Interviewer: The target is a transcriptional repressor from Chloroflexota.

Its sequence: MRPSEETLAAILSRNGYRITPQRRAVLHAIVSSNEHVTPAAVYSRAKRTCSKIGLVTVYRTLEALFELGLVCRIESSGKSQSYALAPEGHHHHIVCSGCGAVTDFSDCNLGDLERKLARETGFAIESHRLQFFGICPECRSRAAGEILK

The starting minibinder: NRYPYDVLMFFRLRRGGRLIAVLELKARGRTPRAIRRGARRAAEIIAEFFGAEARLARLRIRRRR

The predicted pose of the binder on its target:
Amino acid sequence: MRPSEETLAAILSRNGYRITPQRRAVLHAIVSSNEHVTPAAVYSRAKRTCSKIGLVTVYRTLEALFELGLVCRIESSGKSQSYALAPEGHHHHIVCSGCGAVTDFSDCNLGDLERKLARETGFAIESHRLQFFGICPECRSRAAGEILK
Amino acid sequence: NRYPYDVLMFFRLRRGGRLIAVLELKARGRTPRAIRRGARRAAEIIAEFFGAEARLARLRIRRRR
Repeated sequence: MRPSEETLAAILSRNGYRITPQRRAVLHAIVSSNEHVTPAAVYSRAKRTCSKIGLVTVYRTLEALFELGLVCRIESSGKSQSYALAPEGHHHHIVCSGCGAVTDFSDCNLGDLERKLARETGFAIESHRLQFFGICPECRSRAAGEILK
Repeated sequence: NRYPYDVLMFFRLRRGGRLIAVLELKARGRTPRAIRRGARRAAEIIAEFFGAEARLARLRIRRRR
């Protein structure tokens, strides 16, 4: 189930963030998107409903959502990062180097890694997220013989 | 409080110079000094596990409560 704008606002408020019109505009921009979006795109969308919003507020709101696990942050080969609402449950991404398509997966075999990390570093591991970079089936078909994943 | 610090670690994994993965770990730690040492050790463990070069690209430490 995808969270509503109201649900995201409630979670932020519960975690000590004030819900300003600026932040609500960011939440609206995120919830309204079916795809991953850059901070610049979020800013453009949020500015339509809150003309006084600044880019700093957009970035801070996205970072807060990311720290709370409410959005996924997707790395690209460039400098830009993009964001999308996190689905419920544990999941990871494969990002296509050819077209940028993102595929989710939830089945990872990192238990041994987490146990070794906890044992040897003293951390209490809470969660992890893994992004692989590869070539999606569609791009692989077109490229005919290059497989990067 | 057994673990008074929240820790965010972000590792970039490369093979043959190519970025093949990014691994994000959220954890709790005991002290900033132990956390920095642990993060360096974590990079080594991650590199071995994936058969790749692993670099700690970001480390954020924040006191809880």

Designer: All the structures and outcomes here are computed, not measured, with each effect judged at the predicted interface.

Interviewer: The first step swaps K to N at position 26 of the binder. What happens?

Designer: K26, on the binder's second strand, pairs its backbone with target E126 and S127 and hydrogen bonds to the backbone of target F66. Predicted affinity stays about level, so the parent sequence stands. Asparagine keeps the strand pairing and trades the F66 bond for one to S127, which may compensate.

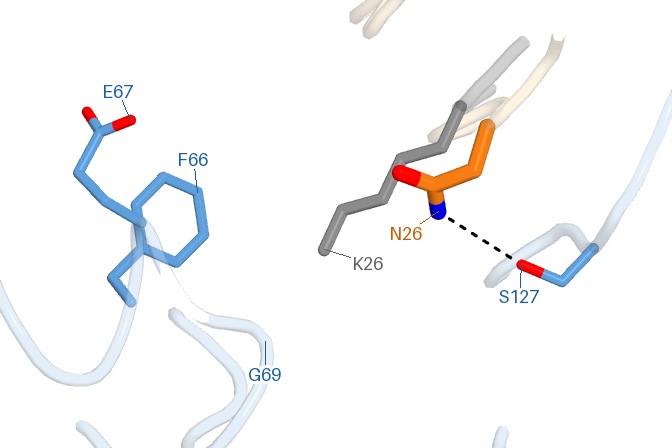
K to N at position 26, with the old side chain gray, the new one orange, and target F66, E67, G69 and S127 blue. Here and below, any dashes link polar atoms that lie close in one sampled model; the discussion ignores those that don't recur across predictions.

Interviewer: What about M to D at position 9?

Designer: M9, on the binder's first strand, rests against target F123. The swap makes no real difference to predicted affinity and is dropped. Aspartate still touches F123, though the contacts don't explain why a charge is tolerated beside that ring.

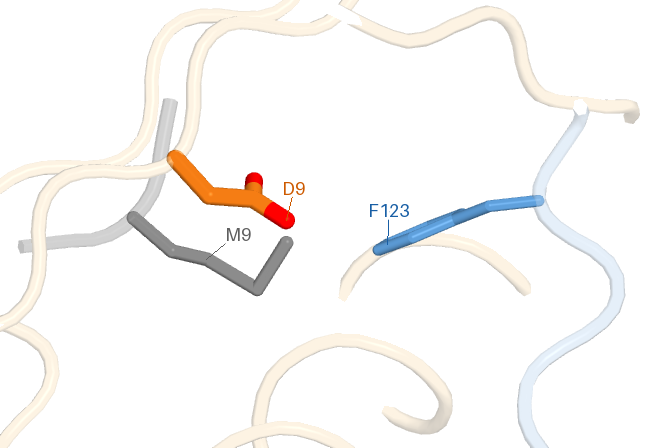
M to D at position 9, beside target F123.

Interviewer: And R to N at position 30?

Designer: R30 sits in a binder loop and only grazes target G122. Predicted affinity holds steady, and arginine stays. Asparagine makes no lasting contact, but there is probably little here to lose.

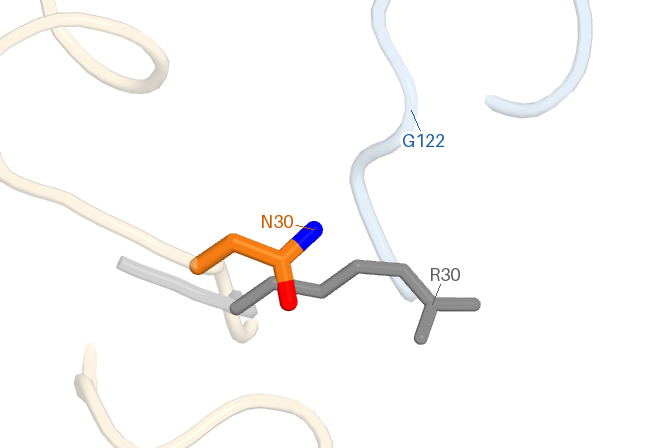
R to N at position 30, near target G122.

Interviewer: The next step is R to D at position 28.

Designer: On the binder's second strand, R28 bonds backbone to backbone with target A124 and lies against target E126, forming a salt bridge. Predicted affinity is essentially unchanged, so the swap is set aside. Aspartate puts a negative charge near E126 but keeps the backbone bond, which may matter more than the salt bridge.

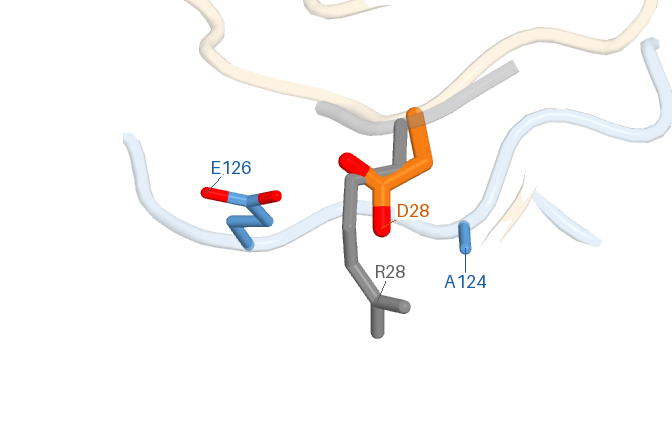
R to D at position 28, with target A124 and E126.

Interviewer: How does R to Y at position 12 fare?

Designer: R12 reaches from the binder's first strand to form a salt bridge with target E75. The variant matches the parent sequence in predicted affinity and isn't kept. Tyrosine hydrogen bonds to the same glutamate, so one polar contact seems to stand in for another.

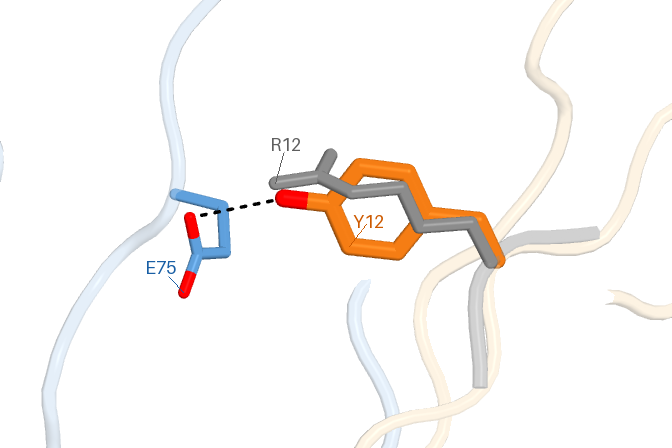
R to Y at position 12, beside target E75.

Interviewer: What does R to S at position 58 do?

Designer: R58, on the binder's third strand, has a salt bridge to target E63 but also sits near the positive target R73. Predicted affinity neither rises nor falls appreciably, and the starting design remains the parent sequence. Serine makes no steady contact, so losing both an attraction and a repulsion may even out.

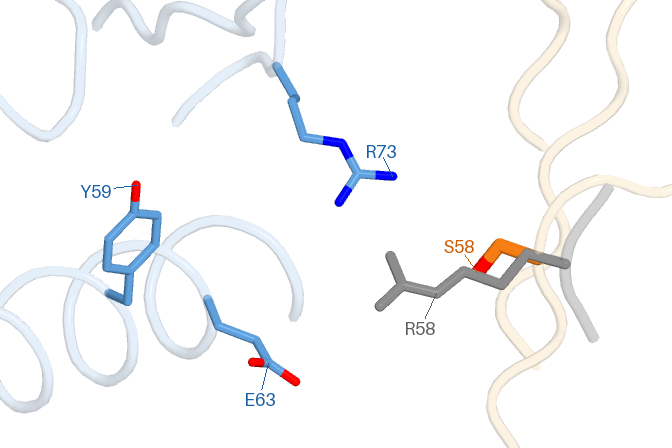
R to S at position 58, with target Y59, E63 and R73.

Interviewer: This step combines K to R at position 26 with R to K at position 58.

Designer: Binder K26 bonds to the backbones of target F66, E126 and S127, while binder R58 lies near target E63 and R73. Predicted affinity rises, and both swaps enter the parent sequence. R26 keeps those bonds and adds one to the backbone of target E67, despite approaching the positive target R129. K58, still near R73, forms salt bridges with E63 and E67 and touches F66, as binder L8 now does too. A closer fit around this target helix is the likely reason, but neither swap can take the credit alone.

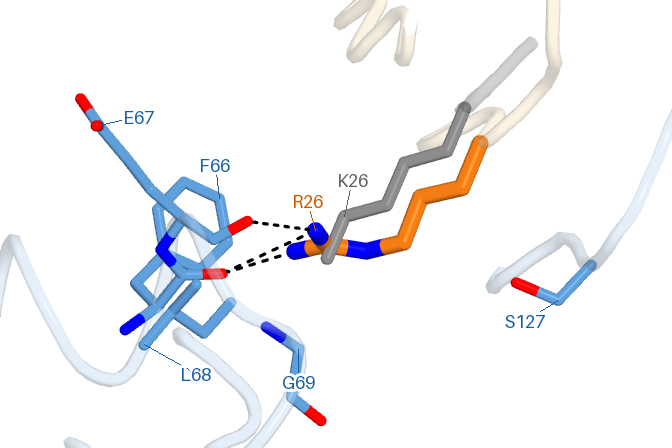
K to R at position 26, with target F66, E67, L68, G69 and S127.

Interviewer: What comes of R to A at position 28?

Designer: In this parent sequence, binder R28 has its backbone bond to target A124 and leans on target E126. There is no clear shift in predicted affinity, so arginine is retained. Alanine gives up the E126 contact and keeps the bond. As with aspartate, the backbone appears to do the main work.

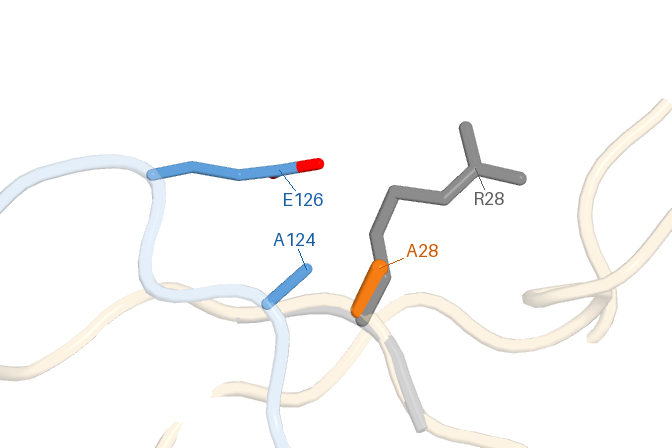
R to A at position 28, with target A124 and E126.

Interviewer: And K to M at position 58?

Designer: Binder K58 pairs with the charges of target E63 and E67, touches target F66 and lies near target R73. Predicted affinity comes out about the same, and lysine stays. Methionine keeps only the F66 contact, shedding the salt bridges along with the repulsion. Together with the serine result, that suggests a positive charge here is dispensable.

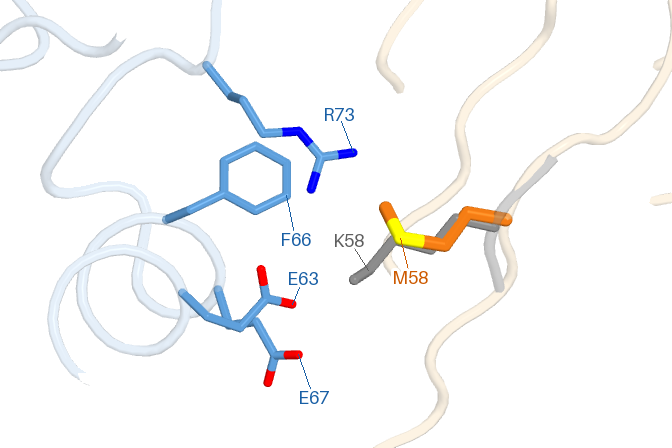
K to M at position 58, with target E63, F66, E67 and R73.

Interviewer: The next step is L to F at position 8.

Designer: L8, on the binder's first strand, sits against target F66. With phenylalanine, predicted affinity rises, and this becomes the parent sequence. F8 contacts both F66 and target E67, so the broader aromatic ring probably covers the helix surface better. Elsewhere, binder V22 gains contact with target Q131 and binder R26 with target G69, while binder K58 leaves F66 and binder R12 nears the like-charged target R73. The gain may therefore not be entirely local.

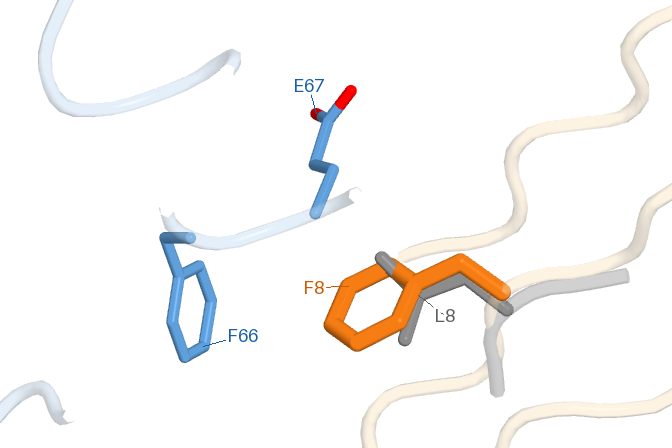
L to F at position 8, beside target F66 and E67.

Interviewer: What about E to Y at position 24?

Designer: E24, midway along the binder's second strand, touches target F66 and R129, holding R129 by both a backbone hydrogen bond and a salt bridge. Predicted affinity falls, so the swap is rejected. Tyrosine preserves the packing and backbone bond but cannot supply the salt bridge, a likely cause of the drop. Binder F10 also loses touch with F66, and binder R26 exchanges its F66 bond for a salt bridge to target E126.

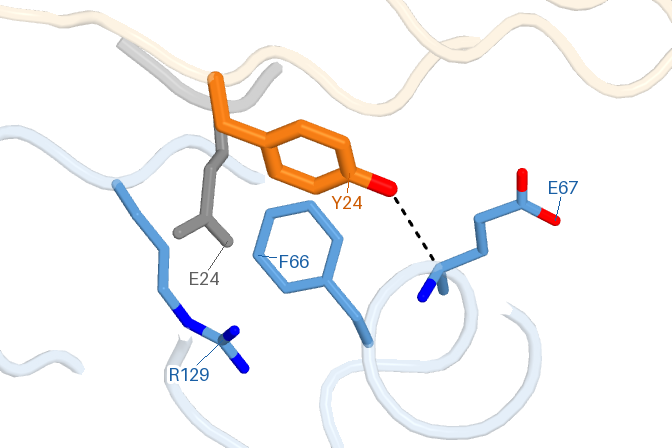
E to Y at position 24, with target F66, E67 and R129.

Interviewer: How does F to H at position 49 turn out?

Designer: F49, on the binder's helix, nestles against target L110 and L113. The swap leaves predicted affinity about where it is and isn't adopted. The smaller, more polar histidine reaches only L113, suggesting that the L110 contact contributes little.

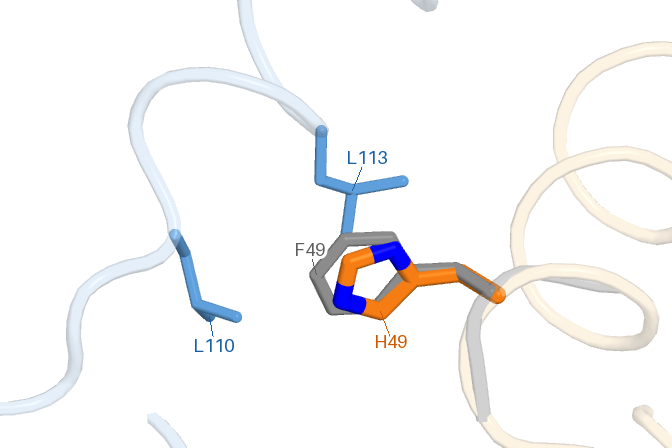
F to H at position 49, beside target L110 and L113.

Interviewer: And E to Y at position 24 together with F to H at position 49?

Designer: Binder E24 engages target F66 and R129, and binder F49 meets target L110 and L113. For this pair predicted affinity falls, leaving the parent sequence as it is. Y24 now touches and hydrogen bonds to target E75, but the R129 salt bridge is gone, as is the one between binder R12 and E75. H49 again reaches only L113. New salt bridges, from binder R26 to target E126 and binder E48 to target K116, apparently don't compensate. The single swaps point to tyrosine as the cause.

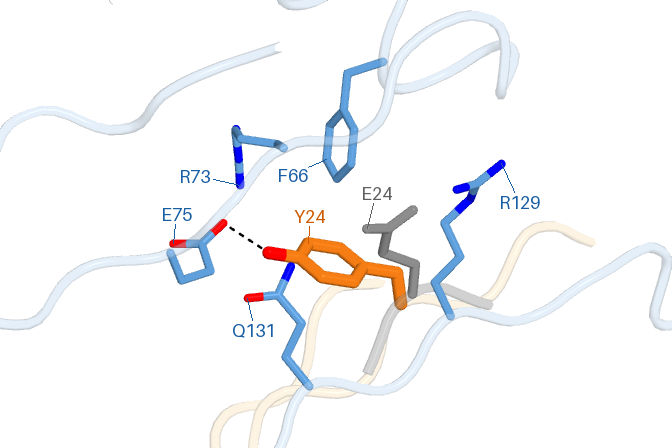
E to Y at position 24, with target F66, R73, E75, R129 and Q131.

Interviewer: What does V to I at position 22 do?

Designer: V22, on the binder's second strand, lies against target E75, Q131 and F133 and pairs with the backbone of Q131. Predicted affinity is effectively flat, so valine stays. Isoleucine, also branched and well suited to strands, repeats those contacts, which probably explains the tie, although binder F10 loses touch with E75 and binder F50 with target L130.

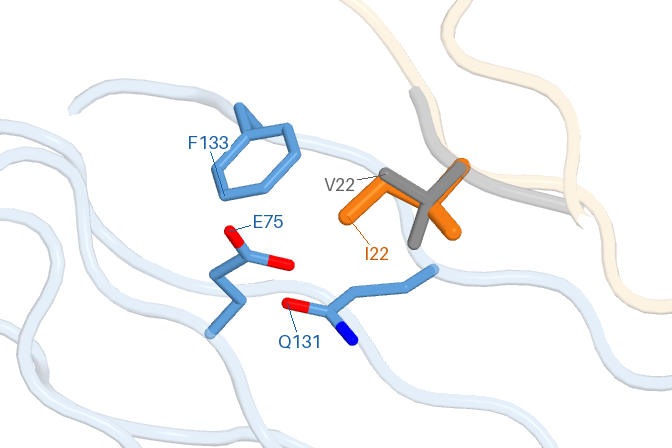
V to I at position 22, with target E75, Q131 and F133.

Interviewer: This step pairs V to I at position 7 with V to I at position 22.

Designer: V7, on the binder's first strand, has no stable target contact in the parent sequence, while binder V22 meets target E75, Q131 and F133. Predicted affinity shows no real change, and neither swap carries forward. I7 reaches target F123, I22 keeps valine's contacts, and binder F10 again leaves E75. The added contact seems to count for little.

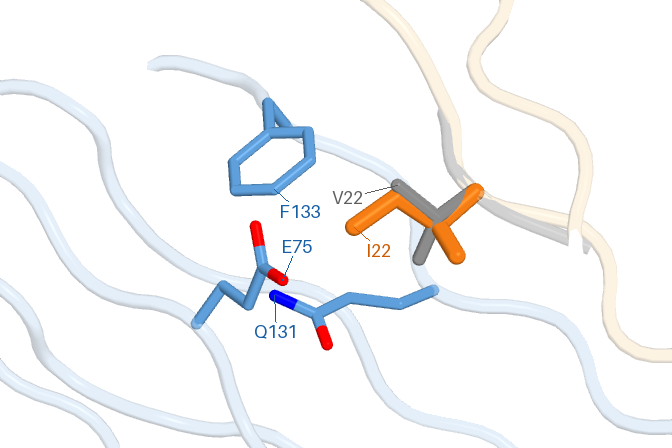
V to I at position 22 in the paired swap, with target E75, Q131 and F133.

Interviewer: What about V to I at position 7 with F to H at position 49?

Designer: Binder V7 lacks a steady partner, and binder F49 touches target L110 and L113. Predicted affinity is on a par with the parent sequence, which is kept. I7 picks up target F123, H49 holds only L113, and binder R41 slips away from target T121. These look like minor exchanges.

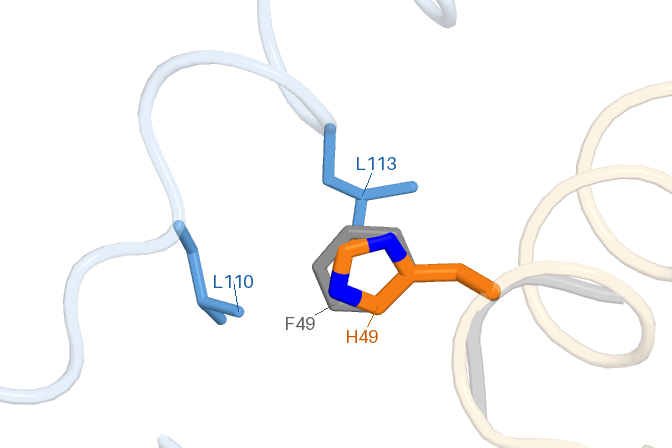
F to H at position 49 in the paired swap, with target L110 and L113.

Interviewer: And L to V at position 19?

Designer: L19, early in the binder's second strand, rests on target F133. Predicted affinity stays much the same, so leucine remains. Valine still reaches the ring, suggesting that a smaller hydrophobic side chain suffices. Binder R12 loses its salt bridge to target E75 but also its repulsion from target R73.

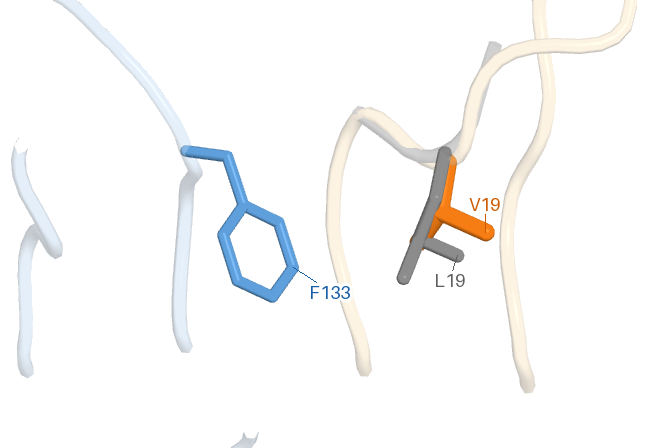
L to V at position 19, beside target F133.

Interviewer: How does V to I at position 22 fare with E to Y at position 24?

Designer: Binder V22 contacts target E75, Q131 and F133, and binder E24 contacts target F66 and R129. Here predicted affinity falls, and both swaps are discarded. The backbone bonds survive, but I22 no longer lies against Q131, Y24 lacks the R129 salt bridge, and binder F10 parts from F66 and E75. Since isoleucine alone is neutral, tyrosine is the likely cause. Every Y24 variant loses both the salt bridge and the contact between F10 and F66, so lost charge and added bulk can't be told apart.

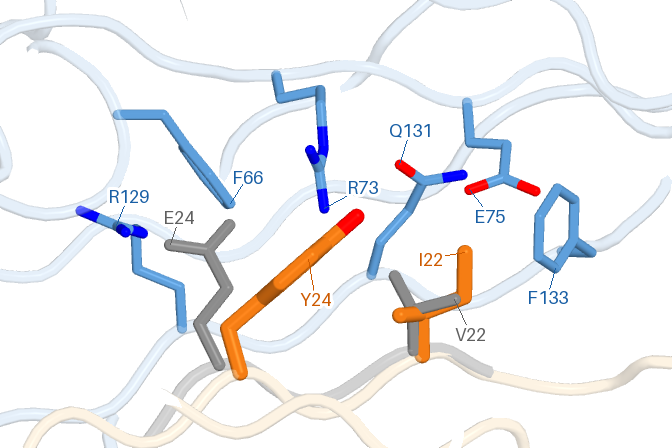
V to I at position 22 and E to Y at position 24, with target F66, R73, E75, R129, Q131 and F133.

Interviewer: Which design comes out best overall?

Designer: The one carrying L to F at position 8, K to R at position 26 and R to K at position 58. Its predicted affinity is far above that of the starting design, and its interface is modelled with confidence.

Its sequence: NRYPYDVFMFFRLRRGGRLIAVLELRARGRTPRAIRRGARRAAEIIAEFFGAEARLAKLRIRRRR

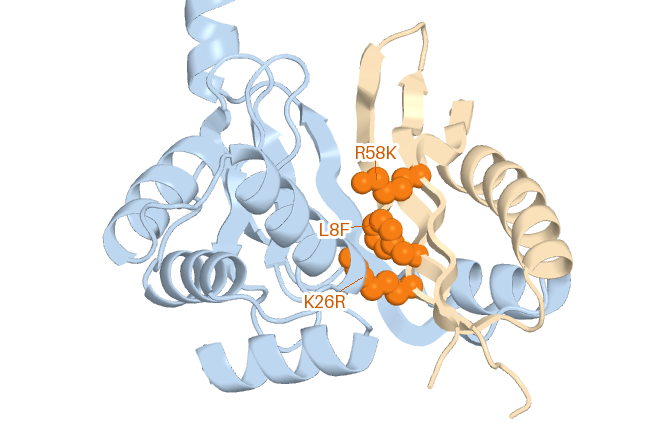
The whole final complex, with the target pale blue, the binder pale orange, and the side chains that differ from the start as orange spheres.

Interviewer: So what does this target want from a binder?

Designer: The predictions favor a strand running alongside target A124 to F133, held by backbone hydrogen bonds from binder positions 20, 22, 24, 26 and 28. Hydrophobic side chains surround that pairing: binder L19 and V22 meet target F133, binder L25 and A27 meet target I125, and binder I45, F49 and F50 cover the patch around target L110, L113 and L117. Much of that layer is never varied, so its importance is inferred from the structure.

The gains in predicted affinity center on target F66 and E67. There the predictions favor an aromatic ring at binder position 8, and arginine at 26 bonding to the target backbone, accompanied by lysine or methionine at 58. They also favor glutamate at binder position 24, facing target R129. Tyrosine there is the swap to avoid, since predicted affinity falls whenever it appears.

Binder positions 7, 9, 12, 19, 22, 28, 30 and 49 tolerate the swaps tried without benefiting from them. A salt bridge or an extra contact does not automatically help, so the predictions favor preserving the strand pairing and binder E24 while fitting closely around target F66 and E67.